Substitutions in a minibinder against an FHA domain-containing protein

The target was an FHA domain-containing protein from Agaricomycetes, possibly a single domain of it.

Target sequence: MKAPVLVLLPLDDSFLYSEEITLPKSGHVKIGRSCGLATIPDDAHVYFDSEVLSRKHAEVWAKDGKIFIKDTESYNGTFVNGKRLSVEDKASEPCELNSGDFVEFGIDVLGEGGATVHRKISARVICEM

Starting binder sequence: RRELMRRLYEEHRGEIEEYKEIIRETGKIEGFYRFAKRVAKSKEEKRVFTDMLNYFYYLRERQ

This is the structural model for those sequences.
């Protein structure tokens, strides 16, 4: 049986290429902000180069044929279908993801004149079981 | 990207229109995603198909 895969498809040009996240039988995959050259990739982490994400922002995992996400005490929030999962700096309860959902990490930061200076990460979800 | 989108649409028109209708009727996007993975020859083509998928889903939401 193939491992479940969570696919994050870019929305609003917030990142360039889809992320295909293979979910292990046990354990969570951590999502967060890359710290540039010091960031060391591994199979248990997905990194985005965005100023509005916390270094430890969210986690995703598979259990009982379902895919879940939770916020891990992020400052700017994790959102599923427009609803923030938890208040600032507090971990959320798990939230199930389904294909077609959209997920947001962080919030847009606006500069003078209302232009976006830092864009949140926005993605449409595909759950491949 | 507009030229690449036009060429991909012309190359795969029948299948793209079929998946557009599936998305419109059911909201199910997995089929188009799998089709795109099968036929895309580059990251750029994959991104163009992703843009199509998101646009088709947006159109569904407007009906």
């Amino acid at each position: 049986m193939k491992a479940p895969v969570l696919v994050l498809l870019p929305l609003d040009d917030s990142f360039l290429y889809s992320e295909e996240i293979t979910l292990p039988k046990s354990g969570h995959v951590k999502i967060g902000r890359s710290c540039g050259l010091a960031t060391i990739p591994d199979d248990a982490h997905v990194y985005f180069d965005s100023e509005v994400l916390s270094r430890k922002h969210a986690e995703v995992w598979a259990k009982d044929g379902k895919i879940f996400i939770k916020d891990t005490e992020s400052y700017n929030g994790t959102f599923v279908n427009g609803k923030r999962l938890s208040v600032e700096d507090k971990a959320s309860e798990p939230c199930e993801l389904n294909s077609g959902d959209f997920v947001e990490f962080g919030i847009d930061v606006l500069g003078e004149g209302g232009a976006t200076v830092h864009r949140k990460i926005s993605a449409r979800v595909i759950c491949e079981m | 990207r507009r030229e690449l989108m036009r060429r991909l649409y012309e190359e795969h028109r029948g299948e793209i229109e079929e998946y557009k209708e599936i998305i419109r009727e059911t909201g199910k996007i997995e089929g188009f995603y799998r089709f795109a993975k099968r036929v895309a020859k580059s990251k750029e083509e994959k991104r163009v198909f992703t843009d199509m998928l998101n646009y088709f889903y947006y159109l569904r939401e407007r009906q």

Every structure and outcome here reflects how a prediction model saw the interface, and none was measured in a laboratory.

The first design, p.Tyr33Phe + p.Thr50Lys, was predicted to destabilize the complex severely. In the starting binder, Tyr33 on helix 2 lay against target Val7, Leu9, Ile126 and Glu128 and hydrogen-bonded to Glu20, while the binder's Thr50 on helix 3 also rested on Leu9. The variant could not be placed reliably. Losing the tyrosine hydroxyl or putting a charge beside a hydrophobic residue could each have been responsible. The starting sequence remained the working design, the one on which each new design was built and against which it was judged.

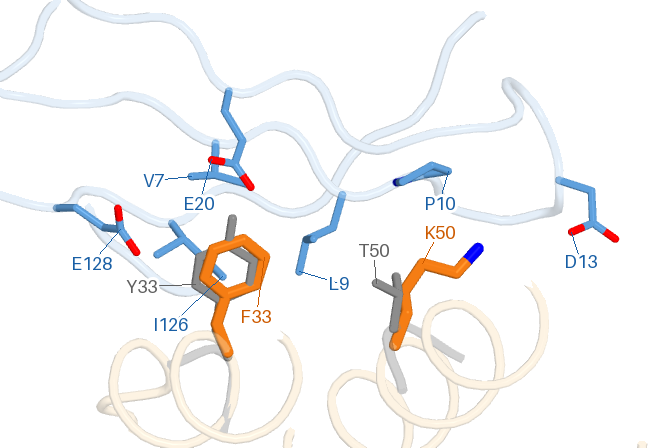
The p.Tyr33Phe + p.Thr50Lys sites, with old side chains in gray, new ones in orange and target residues, including Val7, Leu9, Glu20 and Ile126, in blue. These views use one predicted model apiece and draw its polar contacts as dashes; the description keeps to bonds found in a majority of the models.

With p.Glu30Leu + p.Arg34Glu, computed binding went down. On binder helix 2, Glu30 had packed against target Ser99 and hydrogen-bonded to it, whereas leucine only grazed target Ile126, Cys127 and Glu128. Binder Arg34 had been at the edge of contact with Glu128, so glutamate there brought two negative charges together. Both the lost bond and the repulsion may have contributed, and the pair was dropped.

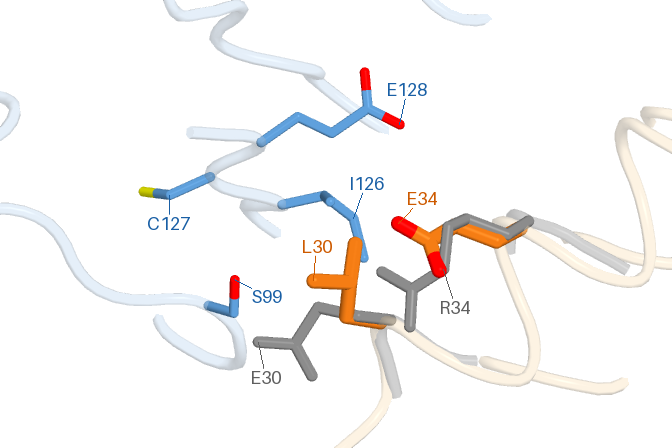
The p.Glu30Leu + p.Arg34Glu sites beside target Ser99, Ile126, Cys127 and Glu128.

The design p.Tyr33Leu + p.Tyr57Phe sent computed binding sharply down and was set aside. No dependable pose emerged. Leucine at binder position 33 kept hydrophobic character but lacked the broad ring and the hydroxyl that had reached target Glu20. Binder Tyr57, on helix 3, had lain against target Gly100 and Arg124. Phenylalanine preserved that ring, making position 33 the likelier cause, although the two were not tested apart.

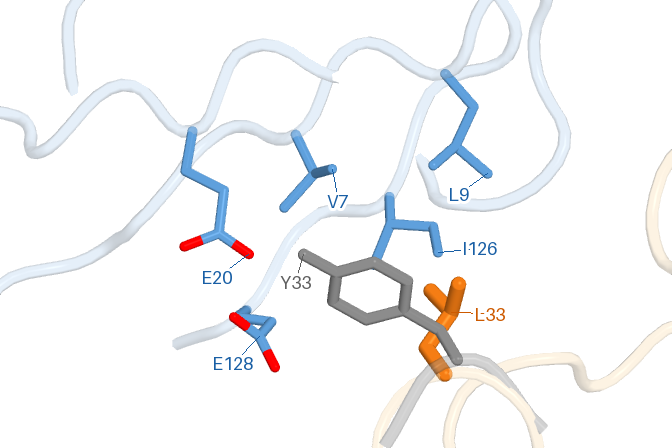
The p.Tyr33Leu variant laid onto the earlier pose, near target Val7, Leu9, Glu20 and Ile126.

A large destabilization was predicted for p.Arg47Ile + p.Tyr57Leu. Arg47, on binder helix 3, had packed against target Pro10 and Tyr17, formed a salt bridge with Asp13 and hydrogen-bonded to the backbone of Phe15 and Leu16. An isoleucine side chain could supply none of those polar interactions, and leucine removed the binder's flat ring from target Gly100 and Arg124. Either loss might explain why the binding arrangement became uncertain. Neither substitution was kept.

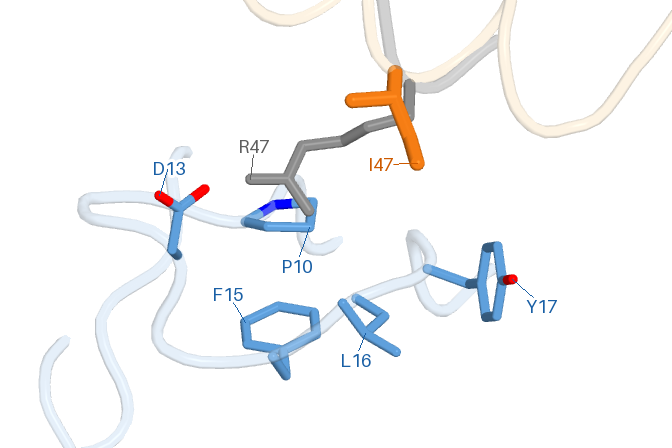
The p.Arg47Ile site with target Pro10, Asp13, Phe15, Leu16 and Tyr17.

For p.Lys20Leu + p.Thr50Leu, computed binding fell steeply, leaving the working design unchanged. Binder Lys20, on helix 1, had made no consistent contact with the target, while Thr50 had sat against target Leu9. The variant had no trustworthy pose. Leucine would ordinarily suit a hydrophobic neighbor, so position 50 may have had too little room for it, though an effect of position 20 on the binder's fold could not be excluded.

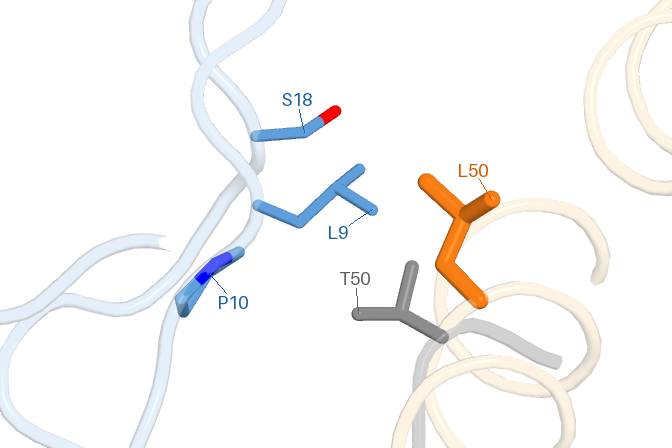
The p.Thr50Leu site with target Leu9, Pro10 and Ser18.

The pair p.Ile16Val + p.Lys46Leu was predicted to stabilize the complex and became part of the working design. Binder position 16, on helix 1, made no lasting target contact with either side chain. On helix 3, Lys46 had also made none, and its leucine replacement just brushed target Ser18. So light a touch hardly explained the gain. Leucine's preference for helices may have helped, but neither substitution could be credited alone.

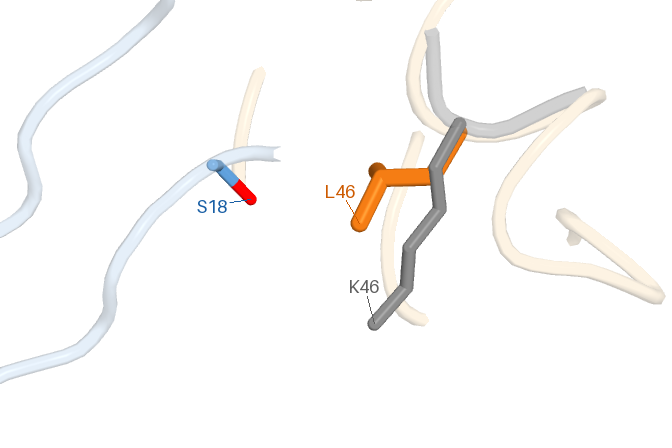
The p.Lys46Leu site next to target Ser18.

With p.Tyr33Gln + p.Arg47Lys, computed binding dropped far below that of the new working design. The variant could not be positioned with confidence and was discarded. Glutamine could form hydrogen bonds but offered no aromatic face to target Val7, Leu9 and Ile126. Lysine kept a positive charge for target Asp13 but lacked the branched guanidinium group that lets arginine bond in several directions. Retaining only part of each side chain's chemistry was apparently insufficient for this pair.

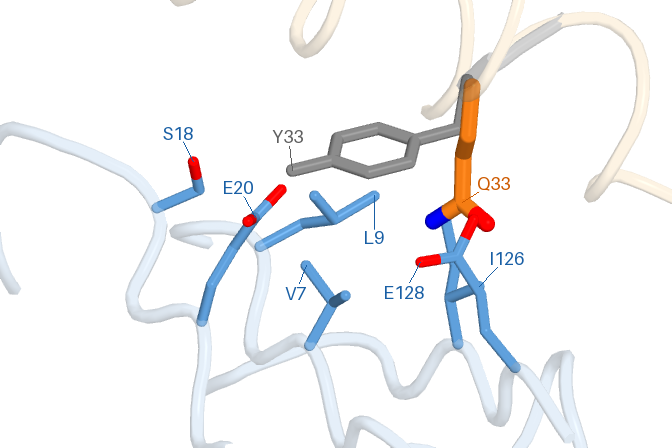
The p.Tyr33Gln variant superimposed on the earlier pose, with target Val7, Leu9, Glu20 and Ile126.

The design p.Tyr33Leu + p.Lys43Trp was predicted to destabilize the complex greatly and was not retained. Binder Lys43, on helix 3, had rested against target Tyr17, where a bulky tryptophan may have fitted poorly. Without a reliable pose, the new contacts could not be read. Leucine at binder position 33 had now fared badly with two different partners, which pointed toward the missing tyrosine.

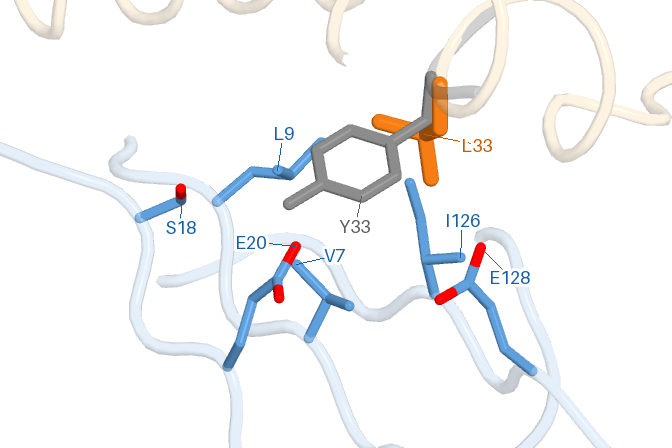
The p.Tyr33Leu variant placed on the earlier pose, among target Val7, Leu9, Ser18, Glu20 and Ile126.

For p.Arg2Glu + p.Arg60Tyr, computed binding went up, and both substitutions were carried forward. Neither binder position 2 on helix 1 nor position 60 on helix 3 held a steady contact with the target before or after, so direct contacts did not explain the result. Glutamate near the start of a helix generally complements the helix dipole, and an indirect benefit to the fold was one possibility.

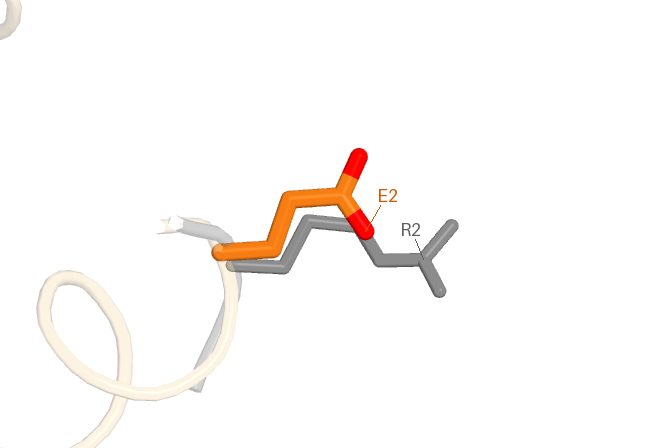
The p.Arg2Glu site, with no target residue near enough to be drawn.

Introducing p.Lys37Pro + p.Glu44Lys lowered computed binding by a wide margin, and the design was dropped. On binder helix 2, Lys37 had packed against target Glu20 and formed a salt bridge with it, while on helix 3, Glu44 had hydrogen-bonded to target Tyr17. Neither replacement maintained a target contact. Binder Ile29 and Glu30 also lost their packing against target Ser99, perhaps because proline, which interrupts helical hydrogen bonding, disturbed helix 2.

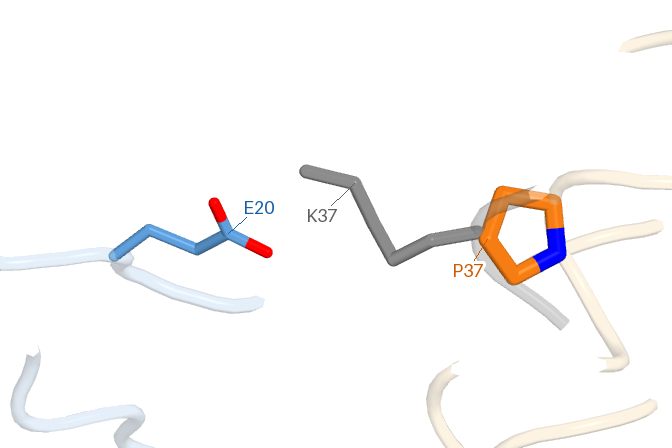
The p.Lys37Pro site beside target Glu20.

The combination p.Arg34Met + p.Leu46Tyr was predicted to be strongly destabilizing and was not adopted. In the working design, Arg34 by now formed a salt bridge with target Glu128, which neutral methionine merely skimmed. Binder Tyr46 gained a hydrogen bond to target Glu20. Meanwhile, binder Lys37 stopped packing against Glu20 and gained a salt bridge to Glu128, to which binder Tyr33 also hydrogen-bonded. The new polar contacts apparently did not compensate for disturbing the earlier arrangement.

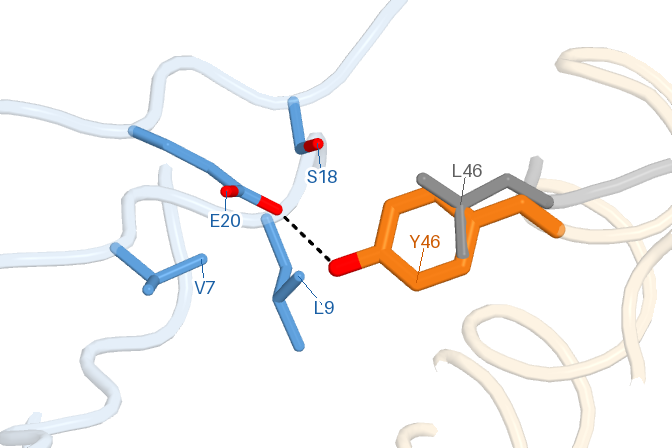
The p.Leu46Tyr site with target Val7, Leu9, Ser18 and Glu20.

With p.Ile29Thr + p.Glu30Gln, computed binding went down heavily, so the working design stood. Ile29, on binder helix 2, had fitted against target Ser99, Arg124 and Ile126, but the smaller, more polar threonine made only glancing contact with Ser99 and Ile126. Binder Gln30 kept the hydrogen bond to Ser99, though not the packing. Reduced hydrophobic contact at position 29 was a plausible cause, with a possible contribution from position 30.

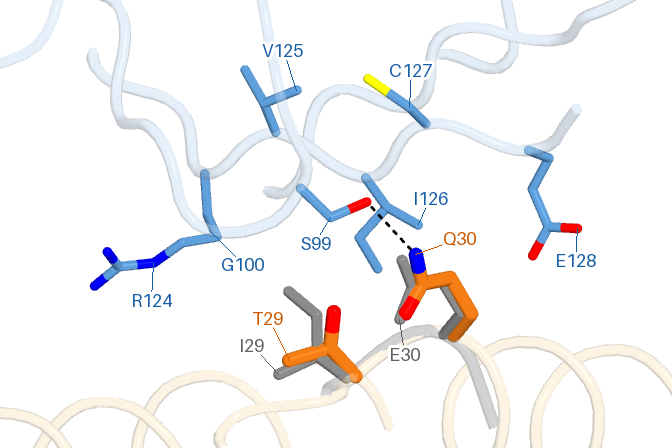
The p.Ile29Thr + p.Glu30Gln sites with target Ser99, Gly100, Arg124 and Ile126.

The design p.Tyr33Gln + p.Lys43Leu brought a large predicted destabilization and was discarded. Its position on the target was unresolved. Leucine might have imitated the packing of binder Lys43 against target Tyr17, but glutamine again took the aromatic ring away from target Val7, Leu9 and Ile126. This strengthened the inference that these strand residues favored tyrosine at binder position 33.

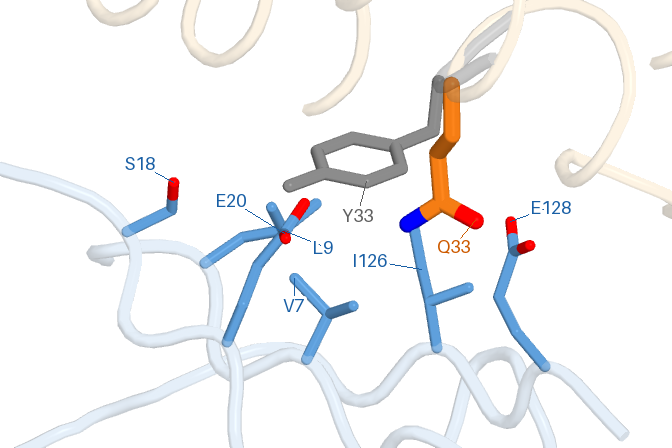
The p.Tyr33Gln variant overlaid on the earlier pose, beside target Val7, Leu9, Glu20, Ile126 and Glu128.

For p.Arg47Glu + p.Glu61Tyr, computed binding went far down, and neither was kept. Binder Glu47 packed against target Tyr17 and Ser18 and hydrogen-bonded to Ser18, but arginine's links to target Pro10, Asp13, Phe15 and Leu16 were gone. Near the end of binder helix 3, Glu61 had formed a salt bridge with target Arg124, whereas tyrosine found no regular partner. Binder Gln63 gained a backbone hydrogen bond to Arg124, while binder Ile29 lost its packing on Ser99 and Glu44 its bond to Tyr17. The lost charge pairing probably outweighed the new bonds.

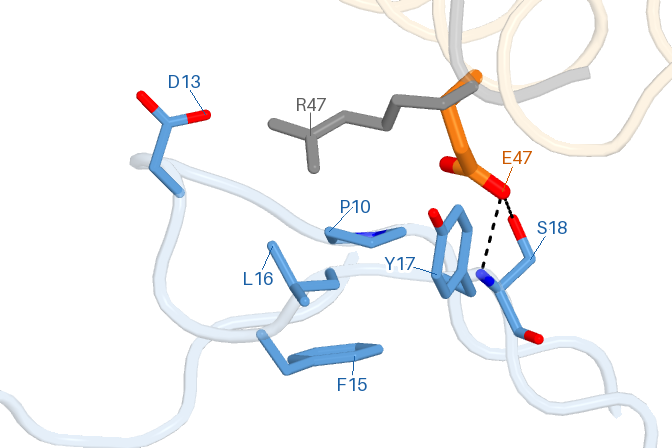
The p.Arg47Glu site with target Pro10, Asp13, Tyr17 and Ser18.

The pair p.Arg47Gln + p.Glu61Lys was predicted to destabilize the complex severely and was also left behind. Binder Gln47 retained only the packing against target Pro10, suggesting that a neutral amide was a poor stand-in for arginine beside target Asp13. Binder Lys61 made no persistent contact, as might be expected when a residue takes on the same charge as its former partner, target Arg124. The two costs could not be separated.

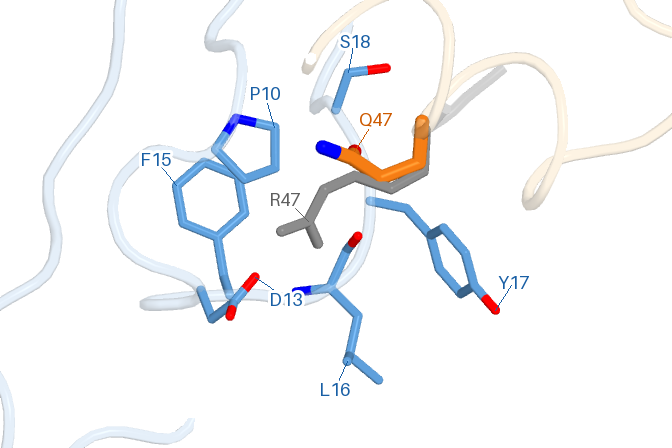
The p.Arg47Gln site among target Pro10, Asp13, Phe15, Leu16 and Tyr17.

With p.Arg47Asn + p.Tyr57Trp, computed binding went down, though less than in the other designs that replaced binder Arg47. Asparagine kept only a hydrogen bond to the backbone of target Leu16, and binder Asn54 lost its bond to the backbone of target Pro10. Binder Trp57 covered target Gly100 and Arg124 as tyrosine had. The preserved aromatic packing or the remaining backbone bond may have limited the loss, but the design was not taken forward.

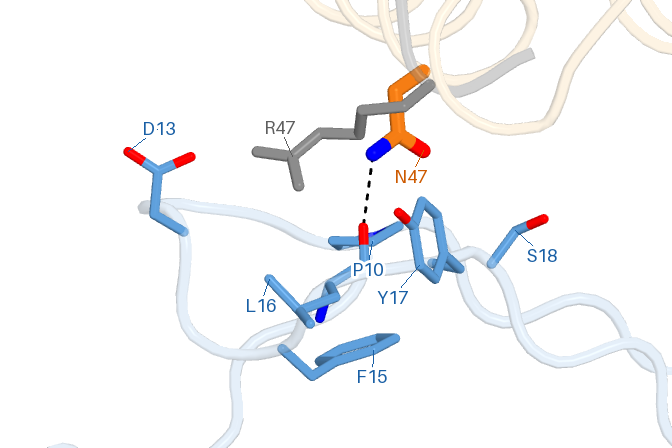
The p.Arg47Asn site near target Pro10, Asp13, Phe15 and Leu16.

The design p.Arg34Val + p.Leu46Arg cut computed binding sharply and was set aside. Binder Val34 lost the salt bridge to target Glu128. Binder Arg46 formed one with target Glu20, while binder Lys37 left Glu20 and paired with Glu128. Much as with Tyr46, a side chain reaching Glu20 from this position may have competed with Lys37. Both designs also removed Arg34, however, and that alone might have drawn Lys37 away.

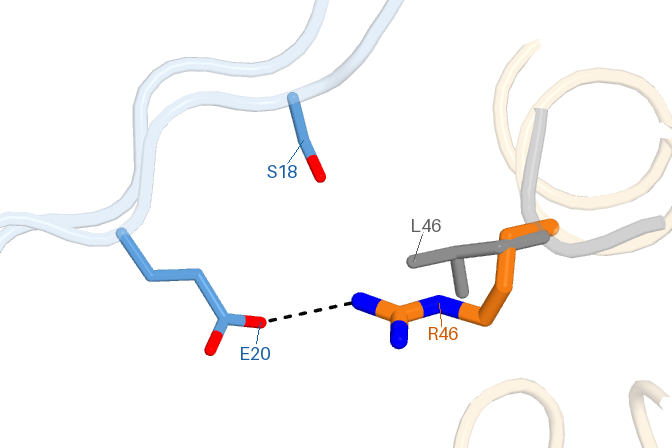
The p.Leu46Arg site beside target Ser18 and Glu20.

For p.Tyr33Trp + p.Thr50Glu, the prediction was a much less stable complex, and the working design was retained. Binder Trp33 packed against target Val7, Leu9, Glu20, Ile126 and Glu128, but hydrogen-bonded to Glu128 instead of Glu20. Binder Glu50 still lay against Leu9 and added a hydrogen bond to target Ser18. The contacts alone did not account for the decline. Crowding by tryptophan, the lost Glu20 bond or partial burial of a carboxylate could have contributed.

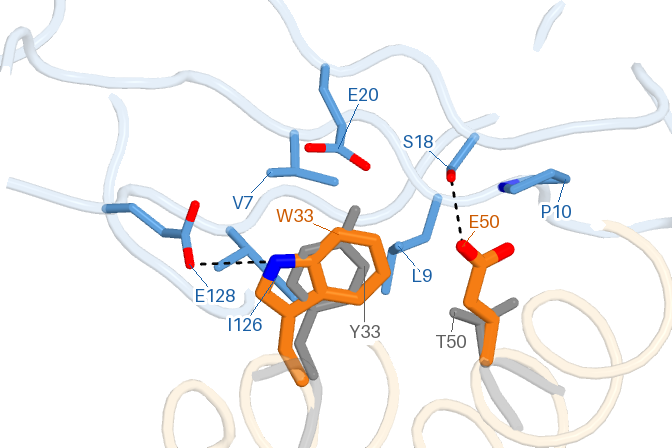
The p.Tyr33Trp + p.Thr50Glu sites with target Val7, Leu9, Ser18, Glu20, Ile126 and Glu128.

With p.Ile29Leu + p.Tyr57Pro, computed binding fell a long way, and the pair was dropped. Binder Leu29 still met target Arg124 and Ile126 but no longer Ser99, and binder Pro57 lost contact with target Gly100 and Arg124. Elsewhere, binder Glu30 and Leu53 stopped packing against target Ser99 and Leu9, respectively, and binder Asn54 lost its bond to the target's Pro10 backbone. Such scattered losses suggested that proline had distorted helix 3.

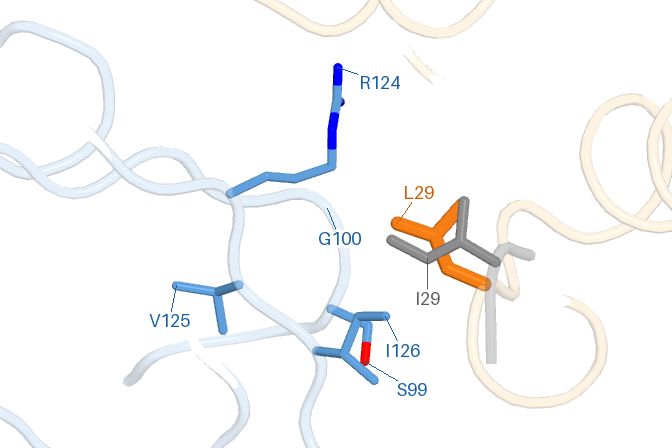
The p.Ile29Leu site with target Ser99, Gly100, Arg124, Val125 and Ile126.

The best design overall carried p.Arg2Glu + p.Ile16Val + p.Lys46Leu + p.Arg60Tyr. Its computed binding was far above that of the starting binder, and its interface was predicted with confidence.

Final binder sequence: REELMRRLYEEHRGEVEEYKEIIRETGKIEGFYRFAKRVAKSKEELRVFTDMLNYFYYLYERQ

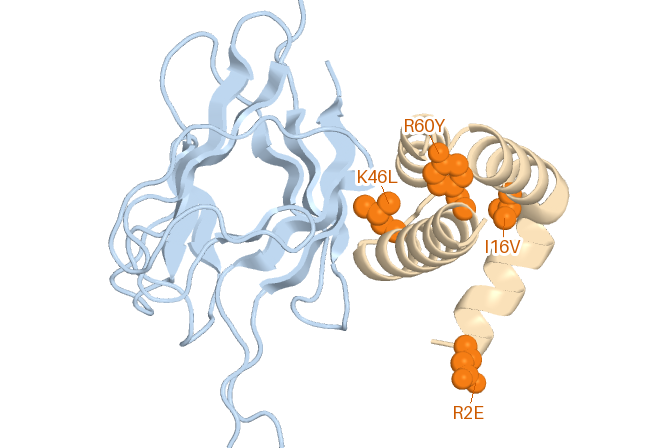
The whole final complex, with the target in pale blue, the binder in pale orange and side chains that differ from the start as orange spheres.

Because substitutions always came in pairs, preferences at single positions remained inferences. The predictions most consistently favored Tyr33 and Arg47 in the binder. Tyrosine supplied a ring for the hydrophobic patch of target Val7, Leu9 and Ile126, together with a hydroxyl for Glu20. Arginine supplied a positive charge for target Asp13 and hydrogen bond donors for the loop backbone at Phe15 and Leu16. Around these, the favored binder placed hydrophobic Ile29 against target Ile126, compact Thr50 and nonpolar Leu53 against target Leu9, and an aromatic residue at position 57 over target Gly100 and Arg124.

The favored charge pattern matched binder Arg34, Lys37 and Glu61 with target Glu128, Glu20 and Arg124, respectively. Binder Glu30 bonded to target Ser99, binder Lys43 and Glu44 engaged target Tyr17, and binder Asn54 linked the target's Pro10 backbone and Arg124. The predictions argued against proline in the contacting helices, reversed charges at the interface, larger or charged residues at position 50, and new polar contacts gained at the expense of established ones. They favored leaving the central contacts intact and making substitutions at the rim of the interface or away from it.